Target, an ATPase from Marivirga lumbricoides (possibly a single domain of it): MVAIEQINYIKSPSSKIYKTLTTQEGLSNIWTPKLKVKPEIGFVNEFDFDEGYLTKMKVQELRGNKWVLWECIDSDPEWVETKVSFELSENENVTTIVLKHFDWKEMTGFYRWCNYNWAMFLWRLKKYCEK

Starting minibinder, 92 residues: QDDPSESSERRRAYSRAFDALFDRLSDDLDSSSAADSAEAQLFRAQLRAAREFNRRYANGDGSDSDDRELKLLRAVVRQILRFFREVAFDDD

A model of the two together, with the target as the first chain:
Amino acid sequence: MVAIEQINYIKSPSSKIYKTLTTQEGLSNIWTPKLKVKPEIGFVNEFDFDEGYLTKMKVQELRGNKWVLWECIDSDPEWVETKVSFELSENENVTTIVLKHFDWKEMTGFYRWCNYNWAMFLWRLKKYCEK
Amino acid sequence: QDDPSESSERRRAYSRAFDALFDRLSDDLDSSSAADSAEAQLFRAQLRAAREFNRRYANGDGSDSDDRELKLLRAVVRQILRFFREVAFDDD
Repeated sequence: MVAIEQINYIKSPSSKIYKTLTTQEGLSNIWTPKLKVKPEIGFVNEFDFDEGYLTKMKVQELRGNKWVLWECIDSDPEWVETKVSFELSENENVTTIVLKHFDWKEMTGFYRWCNYNWAMFLWRLKKYCEK
Repeated sequence: QDDPSESSERRRAYSRAFDALFDRLSDDLDSSSAADSAEAQLFRAQLRAAREFNRRYANGDGSDSDDRELKLLRAVVRQILRFFREVAFDDD
């Protein structure tokens, strides 16, 4: 099992970052405009990237302003059963975010692409939250 | 019905078109005012990953999987184009 792990530093309160990561308004601005999202444990978030299938991420854990955990239950076969977590830690006017996409079976070409795509996701999150 | 030799030629044709696109984007970024930005460095890293994905597609060993790999490659290209616009065109 391997993990994508990324860190970013965002000049924004953790509450704004958490809201962005857990709501339709937030995620539609940084990931895909075609989605269904609710900040409810057990809800299955749906993301459409125009790939001929929906990516379905079950909300497994939420701790307000600190932690989000999703499990992929349907998507590309390499994503199914993987998990995505966001850990937020605010110090003064900067929030540190640690993103993990873990439980990959191996480091494939798609894994390597996703690694850079998650860096772009965090860059969009940073730009959105800092404006 | 797909002939294996015709399928291989189709893969190589798609791959050449995407490589030409990637070359164009790289050149355009290098000529832009954003060429030395941190964002441009991130874009170039992502472009290298896209080229690797394209090379694997061209070499033609997806399982069921021709359809899946082409769908993934098209999604990769779409994200590269979206990111290029975000990096090269300052969006205020």

The site is largely helical. The target's F110, W113, Y116, M120 and W123 form an aromatic and hydrophobic stretch, with basic R112 and R124 alongside and acidic D50, E51, D76 and E78 nearby. The binder meets it with helices 2 and 3. Every structure and outcome here is predicted, and none is measured.

Round 1 is E86L, in helix 3. E86 rests against the target's W123 and forms a salt bridge with its R124. With the starting design as the baseline, the change sharply lowers predicted affinity. No reliable binding pose emerges. Leucine could cover a tryptophan but cannot pair with arginine, so the lost charge is a likely cause.

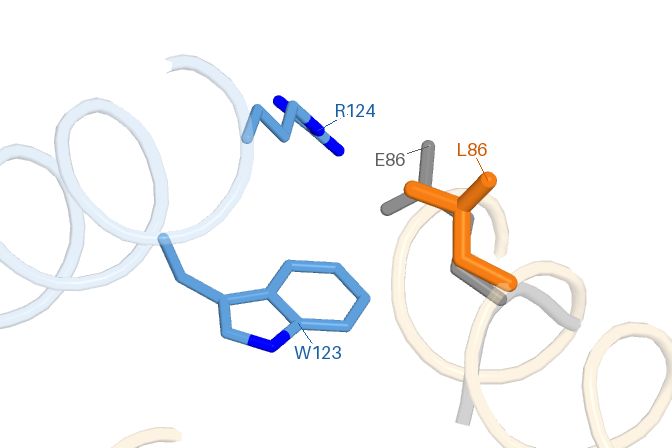
E86L overlaid on the earlier pose beside the target's W123 and R124, with the old side chain gray, the new one orange and target residues blue. Only one of the repeated predictions is pictured each time, with dashes for its possible hydrogen bonds; the text counts only contacts that most of the models share.

Round 2 is A45W+A49M, in helix 2. Both alanines touch the target's Y116, and A49 also meets its W113. Under these changes, the modelled interface becomes much weaker. The binder finds no settled position. The larger side chains may crowd the aromatic rings, though neither can be blamed individually.

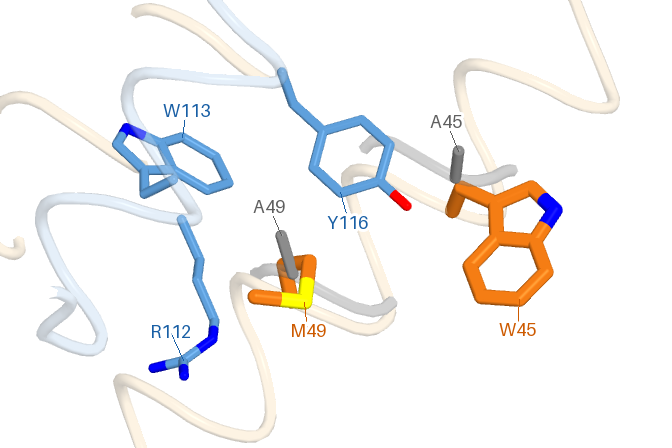
A45W+A49M with the target's R112, W113 and Y116.

Round 3 is A75V, in helix 3, where the alanine touches the target's E51. If it is introduced, the predicted verdict for binding is improvement, and the variant becomes the current lead. Valine keeps that contact and reaches the target's Y53, probably filling space that alanine leaves open. Elsewhere, the binder's Q46 gains a hydrogen bond to the backbone of target Y116, while its R78 loses one to the backbone of target D50.

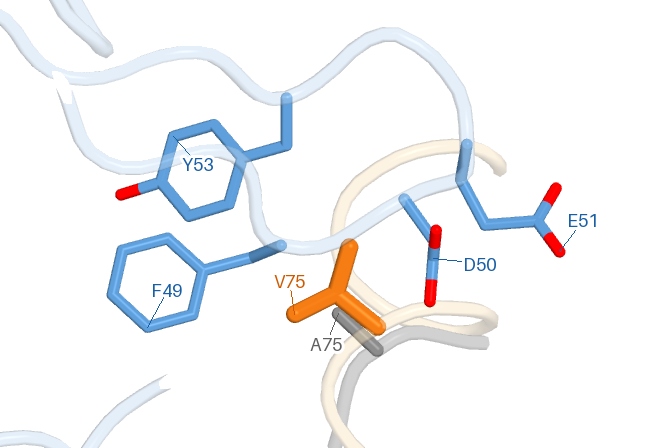
A75V with the target's F49, D50, E51 and Y53.

Round 4 is L42F+D90A. L42, in helix 2, lies against the target's A119 and M120, while the loop residue D90 has no lasting contact. Relative to the current lead, the pair lowers predicted affinity. Phenylalanine touches the same residues and A90 stays free, but the binder's E39 and Q46 lose hydrogen bonds to the target's W123 and Y116. The ring may nudge helix 2 out of place, although D90A could also contribute.

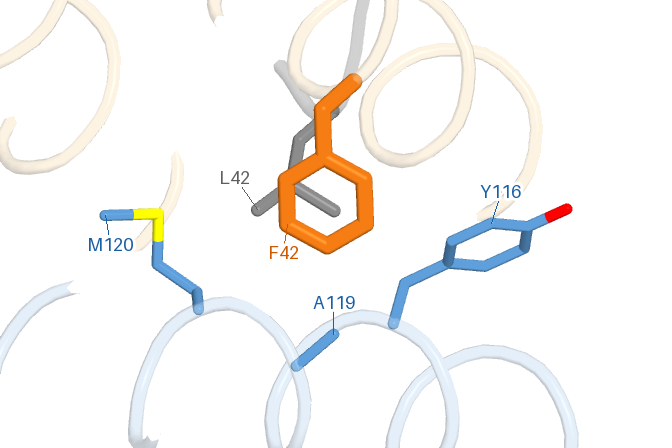
L42F with the target's Y116, A119 and M120.

Round 5 is V76R+R78I, in helix 3. The binder's V76 sits on the target's W113, and its R78 lies along the target's D50 and E51. The computed interface becomes far weaker, with no dependable pose. One change puts a long, charged side chain into a hydrophobic contact and the other removes a positive charge beside acids, so either could be responsible.

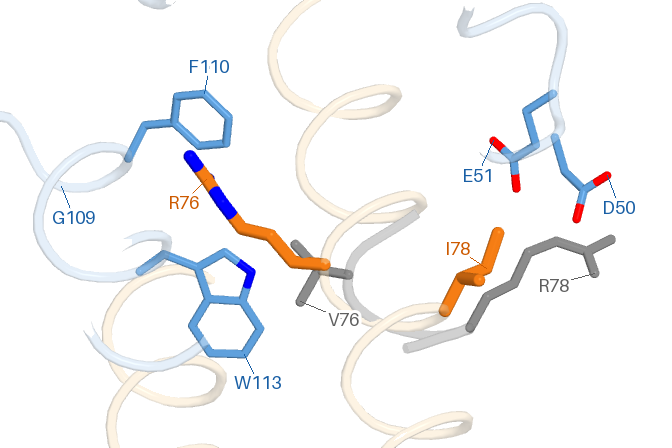
V76R+R78I with the target's D50, E51, F110 and W113.

Round 6 is E39R+L72Y. E39, in helix 2, hydrogen-bonds to the target's W123 and pairs with its K127. L72, in helix 3, touches the target's Y53, D76 and F110. The predicted verdict is severe impairment, and the complex cannot be placed with confidence. Arginine may repel the lysine, tyrosine may be too large for its space, or both.

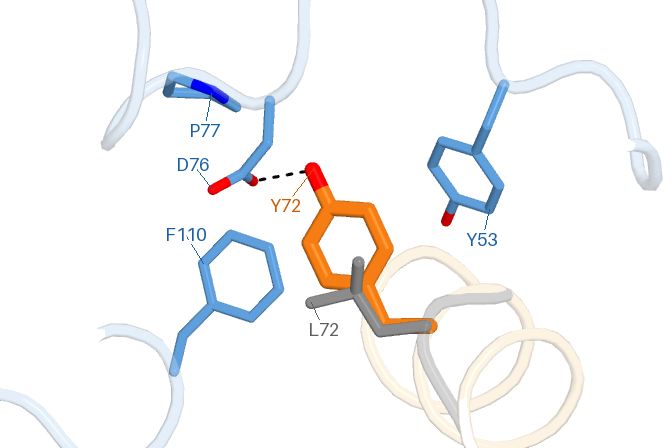
L72Y with the target's Y53, D76, P77 and F110.

Round 7 is A49E+D90S. A49 touches the target's W113 and Y116 from helix 2, and D90 has no regular partner. Together the changes raise predicted affinity, and both enter the current lead. The binder's new E49 keeps the aromatic contacts and adds a salt bridge to the target's R112, while S90 makes no steady contact. The charge pair is the likelier explanation, though it is not tested separately here.

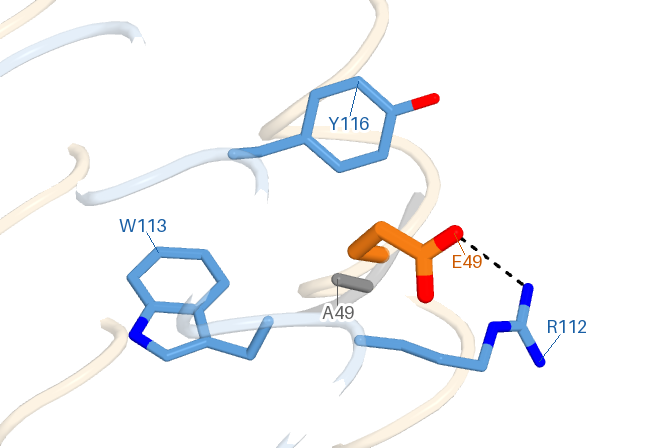
A49E with the target's R112, W113 and Y116.

Round 8 is F53L+R82W. The binder's F53, in helix 2, covers the target's G109 and F110. R82, in helix 3, hydrogen-bonds to the backbone of target W31 but sits near the like-charged target R124. The modelled interface becomes stronger, and both changes are carried forward. Leucine keeps the old contacts and adds the target's W113, while tryptophan trades the hydrogen bond for packing against the target's N29, I30 and W31. The binder's Q46 also gains a hydrogen bond to target N117. Better fit or relieved repulsion could account for the gain.

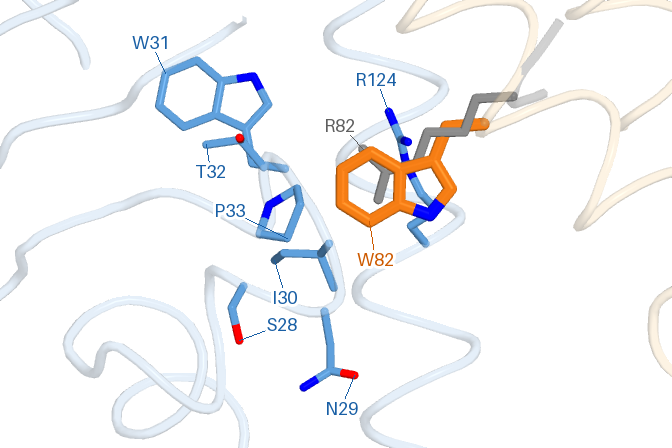
R82W with the target's N29, I30, W31 and R124.

Round 9 is L72I. In the current lead, this helix 3 leucine touches the target's F110. The predicted verdict is essentially no change, so leucine stays. Isoleucine holds that contact and also meets the target's D76, suggesting that either aliphatic shape fits.

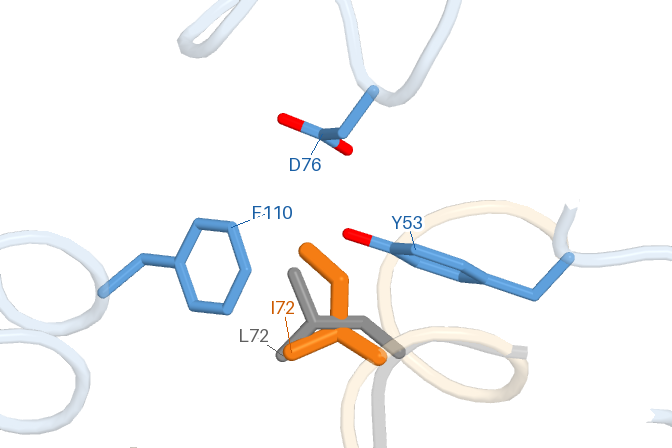
L72I with the target's Y53, D76 and F110.

Round 10 is E49I. The binder's glutamate lies against the target's R112, W113 and Y116 and is ion-paired with the arginine. Against the current lead, the change greatly lowers predicted affinity. Isoleucine touches the same residues but cannot form the salt bridge. This points to the charge as valuable, although branching close to the backbone may also suit the helix poorly.

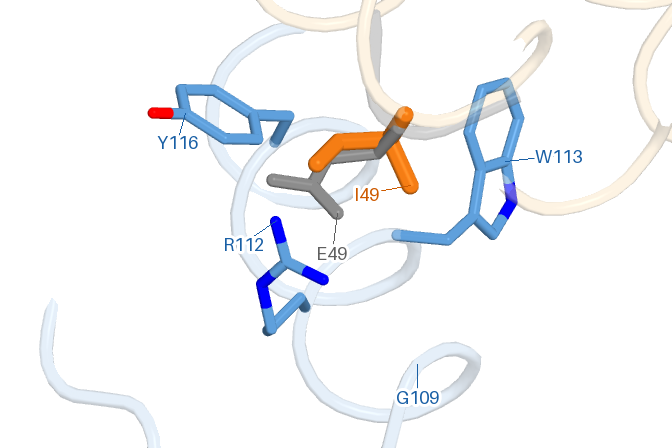
E49I with the target's R112, W113 and Y116.

Round 11 is R56A+R68F. R56, in helix 2, has no persistent contact. R68, in helix 3, forms salt bridges with the target's D76 and E78 and touches its P77. The computed interface becomes weaker. A56 remains unengaged, and F68 lies against the target's Y53, D76 and P77. That packing probably fails to repay the lost salt bridges, though R56A may play a part.

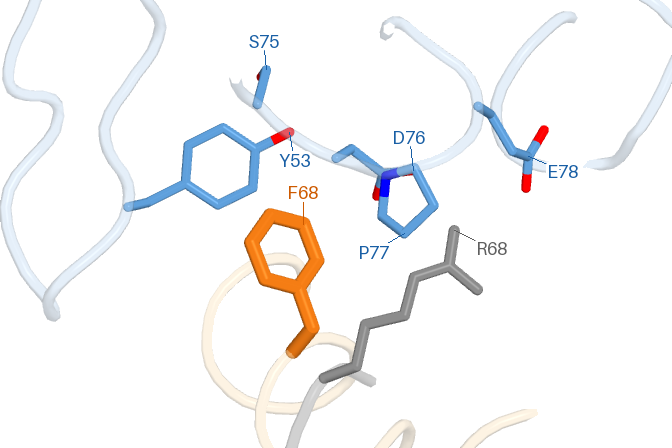
R68F with the target's Y53, D76, P77 and E78.

Round 12 is L72I+W82R, in helix 3. L72 touches the target's F110, and W82 rests on its N29, I30 and W31. The predicted verdict is improvement, and this becomes the current lead. Isoleucine keeps the F110 contact, and the restored arginine again hydrogen-bonds to the backbone of target W31. Since L72I alone is neutral, the arginine probably supplies the gain, despite the nearby target R124. In hindsight, F53L looks like the useful half of round 8.

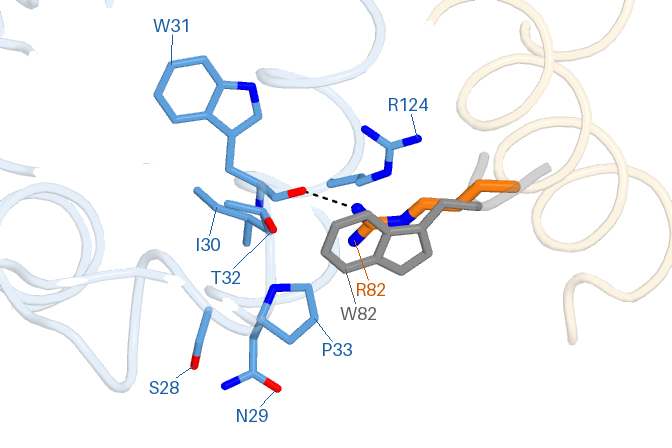
W82R with the target's N29, I30, W31 and R124.

Round 13 is E49G+V76I. The binder's E49 pairs with the target's R112 and touches its W113 and Y116, while the binder's V76 also sits on W113. The changes lower predicted affinity by a wide margin. Isoleucine retains its contact, but glycine only grazes the tryptophan, and the binder's Q46 loses its hydrogen bond to target N117. Glycine removes both charge and packing and tends to loosen helices, making it the likelier cause.

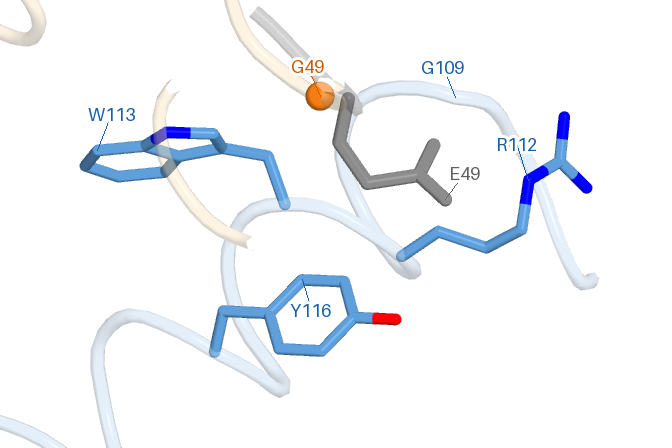
E49G with the target's R112, W113 and Y116.

Round 14 is E86Q. This helix 3 glutamate lies against the target's W123 and R124, forming a salt bridge with the latter. The modelled interface becomes weaker. Glutamine keeps the packing and hydrogen-bonds to the arginine. Since the shapes are so similar, the charge itself appears to matter, with a neutral polar group a partial substitute and the leucine of round 1 a poor one.

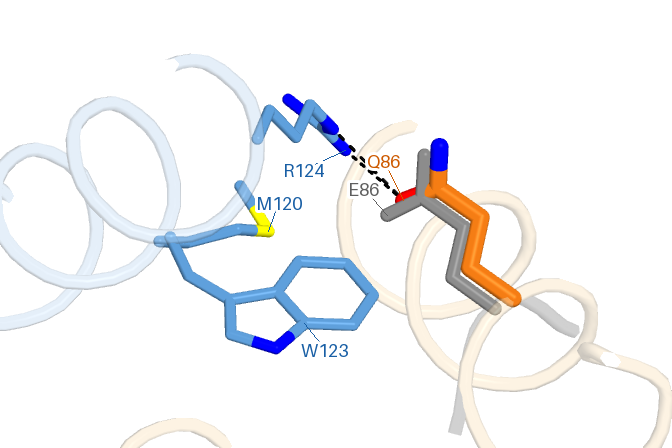
E86Q with the target's M120, W123 and R124.

Round 15 is E49L+Q79A. The binder's E49 bridges to the target's R112 beside its W113 and Y116, and Q79 touches the same tryptophan from helix 3. The predicted verdict is a large impairment. Both replacements contact the same residues as before, but the salt bridge goes, as does the hydrogen bond from binder Q46 to target N117. Leucine suits helices well, so the result fits lost charge more than helix strain, although Q79A may share the blame.

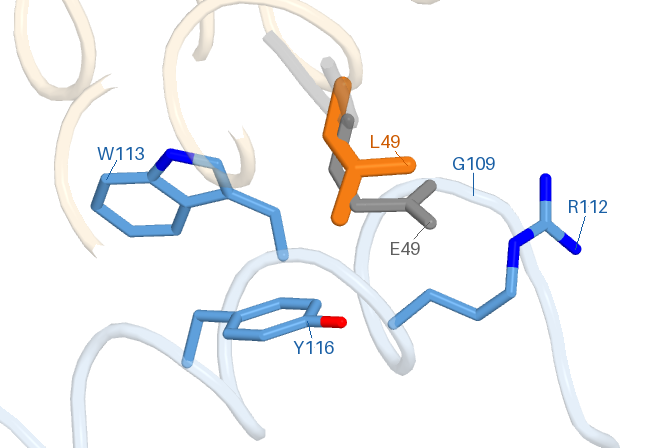
E49L with the target's R112, W113 and Y116.

Round 16 is E49M+R68K. The binder's E49 pairs with the target's R112, and its R68 with the target's D76 and E78. Predicted affinity falls far below that of the current lead, and no trustworthy pose remains. Methionine drops the negative charge, while lysine stays positive but lacks arginine's broad hydrogen-bonding head. Both charged anchors may be compromised at once.

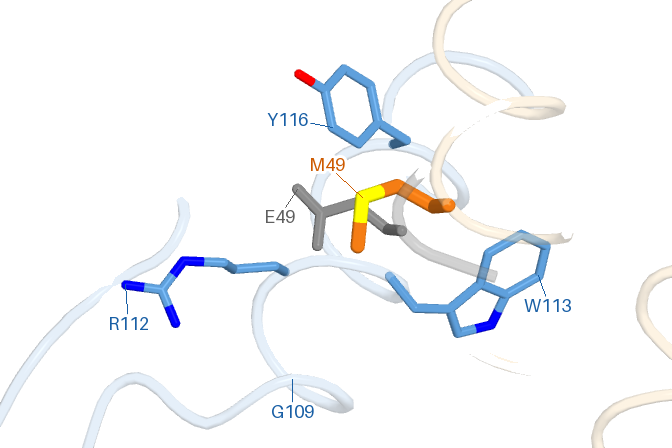
E49M with the target's R112, W113 and Y116.

The best design overall comes from round 12 and carries A49E+F53L+L72I+A75V+D90S. It has a confidently modelled interface and is predicted to bind far better than the start.

Final sequence: QDDPSESSERRRAYSRAFDALFDRLSDDLDSSSAADSAEAQLFRAQLREARELNRRYANGDGSDSDDRELKILRVVVRQILRFFREVAFSDD

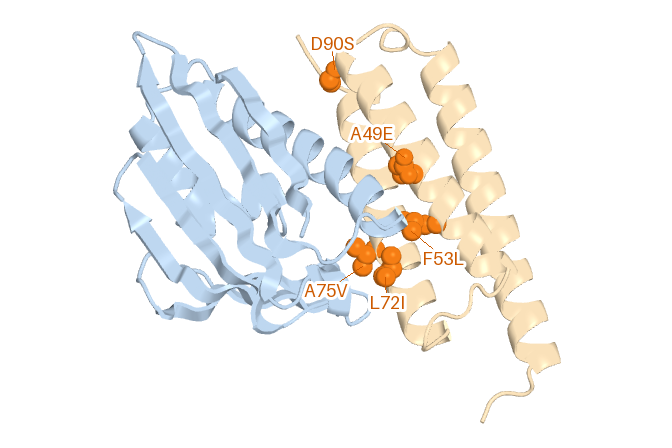
The whole final complex, with the target pale blue, the binder pale orange and side chains that differ from the start as orange spheres.

The predictions favor modest hydrophobic side chains over the target's aromatic surface. On the binder, that means leucine at 53 and valine at 76 against the target's W113, leucine or isoleucine at 72 against its F110, and valine at 75 against its F49 and Y53. The binder's L42, A45, Q46 and F83 cover the stretch from target W113 to W123, though none is tested alone.

Around this core, the predictions favor matched charges: glutamate at binder 49 for the target's R112, glutamate at binder 86 for its R124, and arginine at binder 68 for its D76 and E78. Arginine also seems preferable to tryptophan at binder 82, where it bonds to the target's backbone. The clearest thing to avoid is neutralizing either glutamate, even when packing is preserved. Larger aromatics at binder 42, 45 or 72, and arginine at binder 39 or 76, also look unfavorable, though that evidence comes only from paired changes.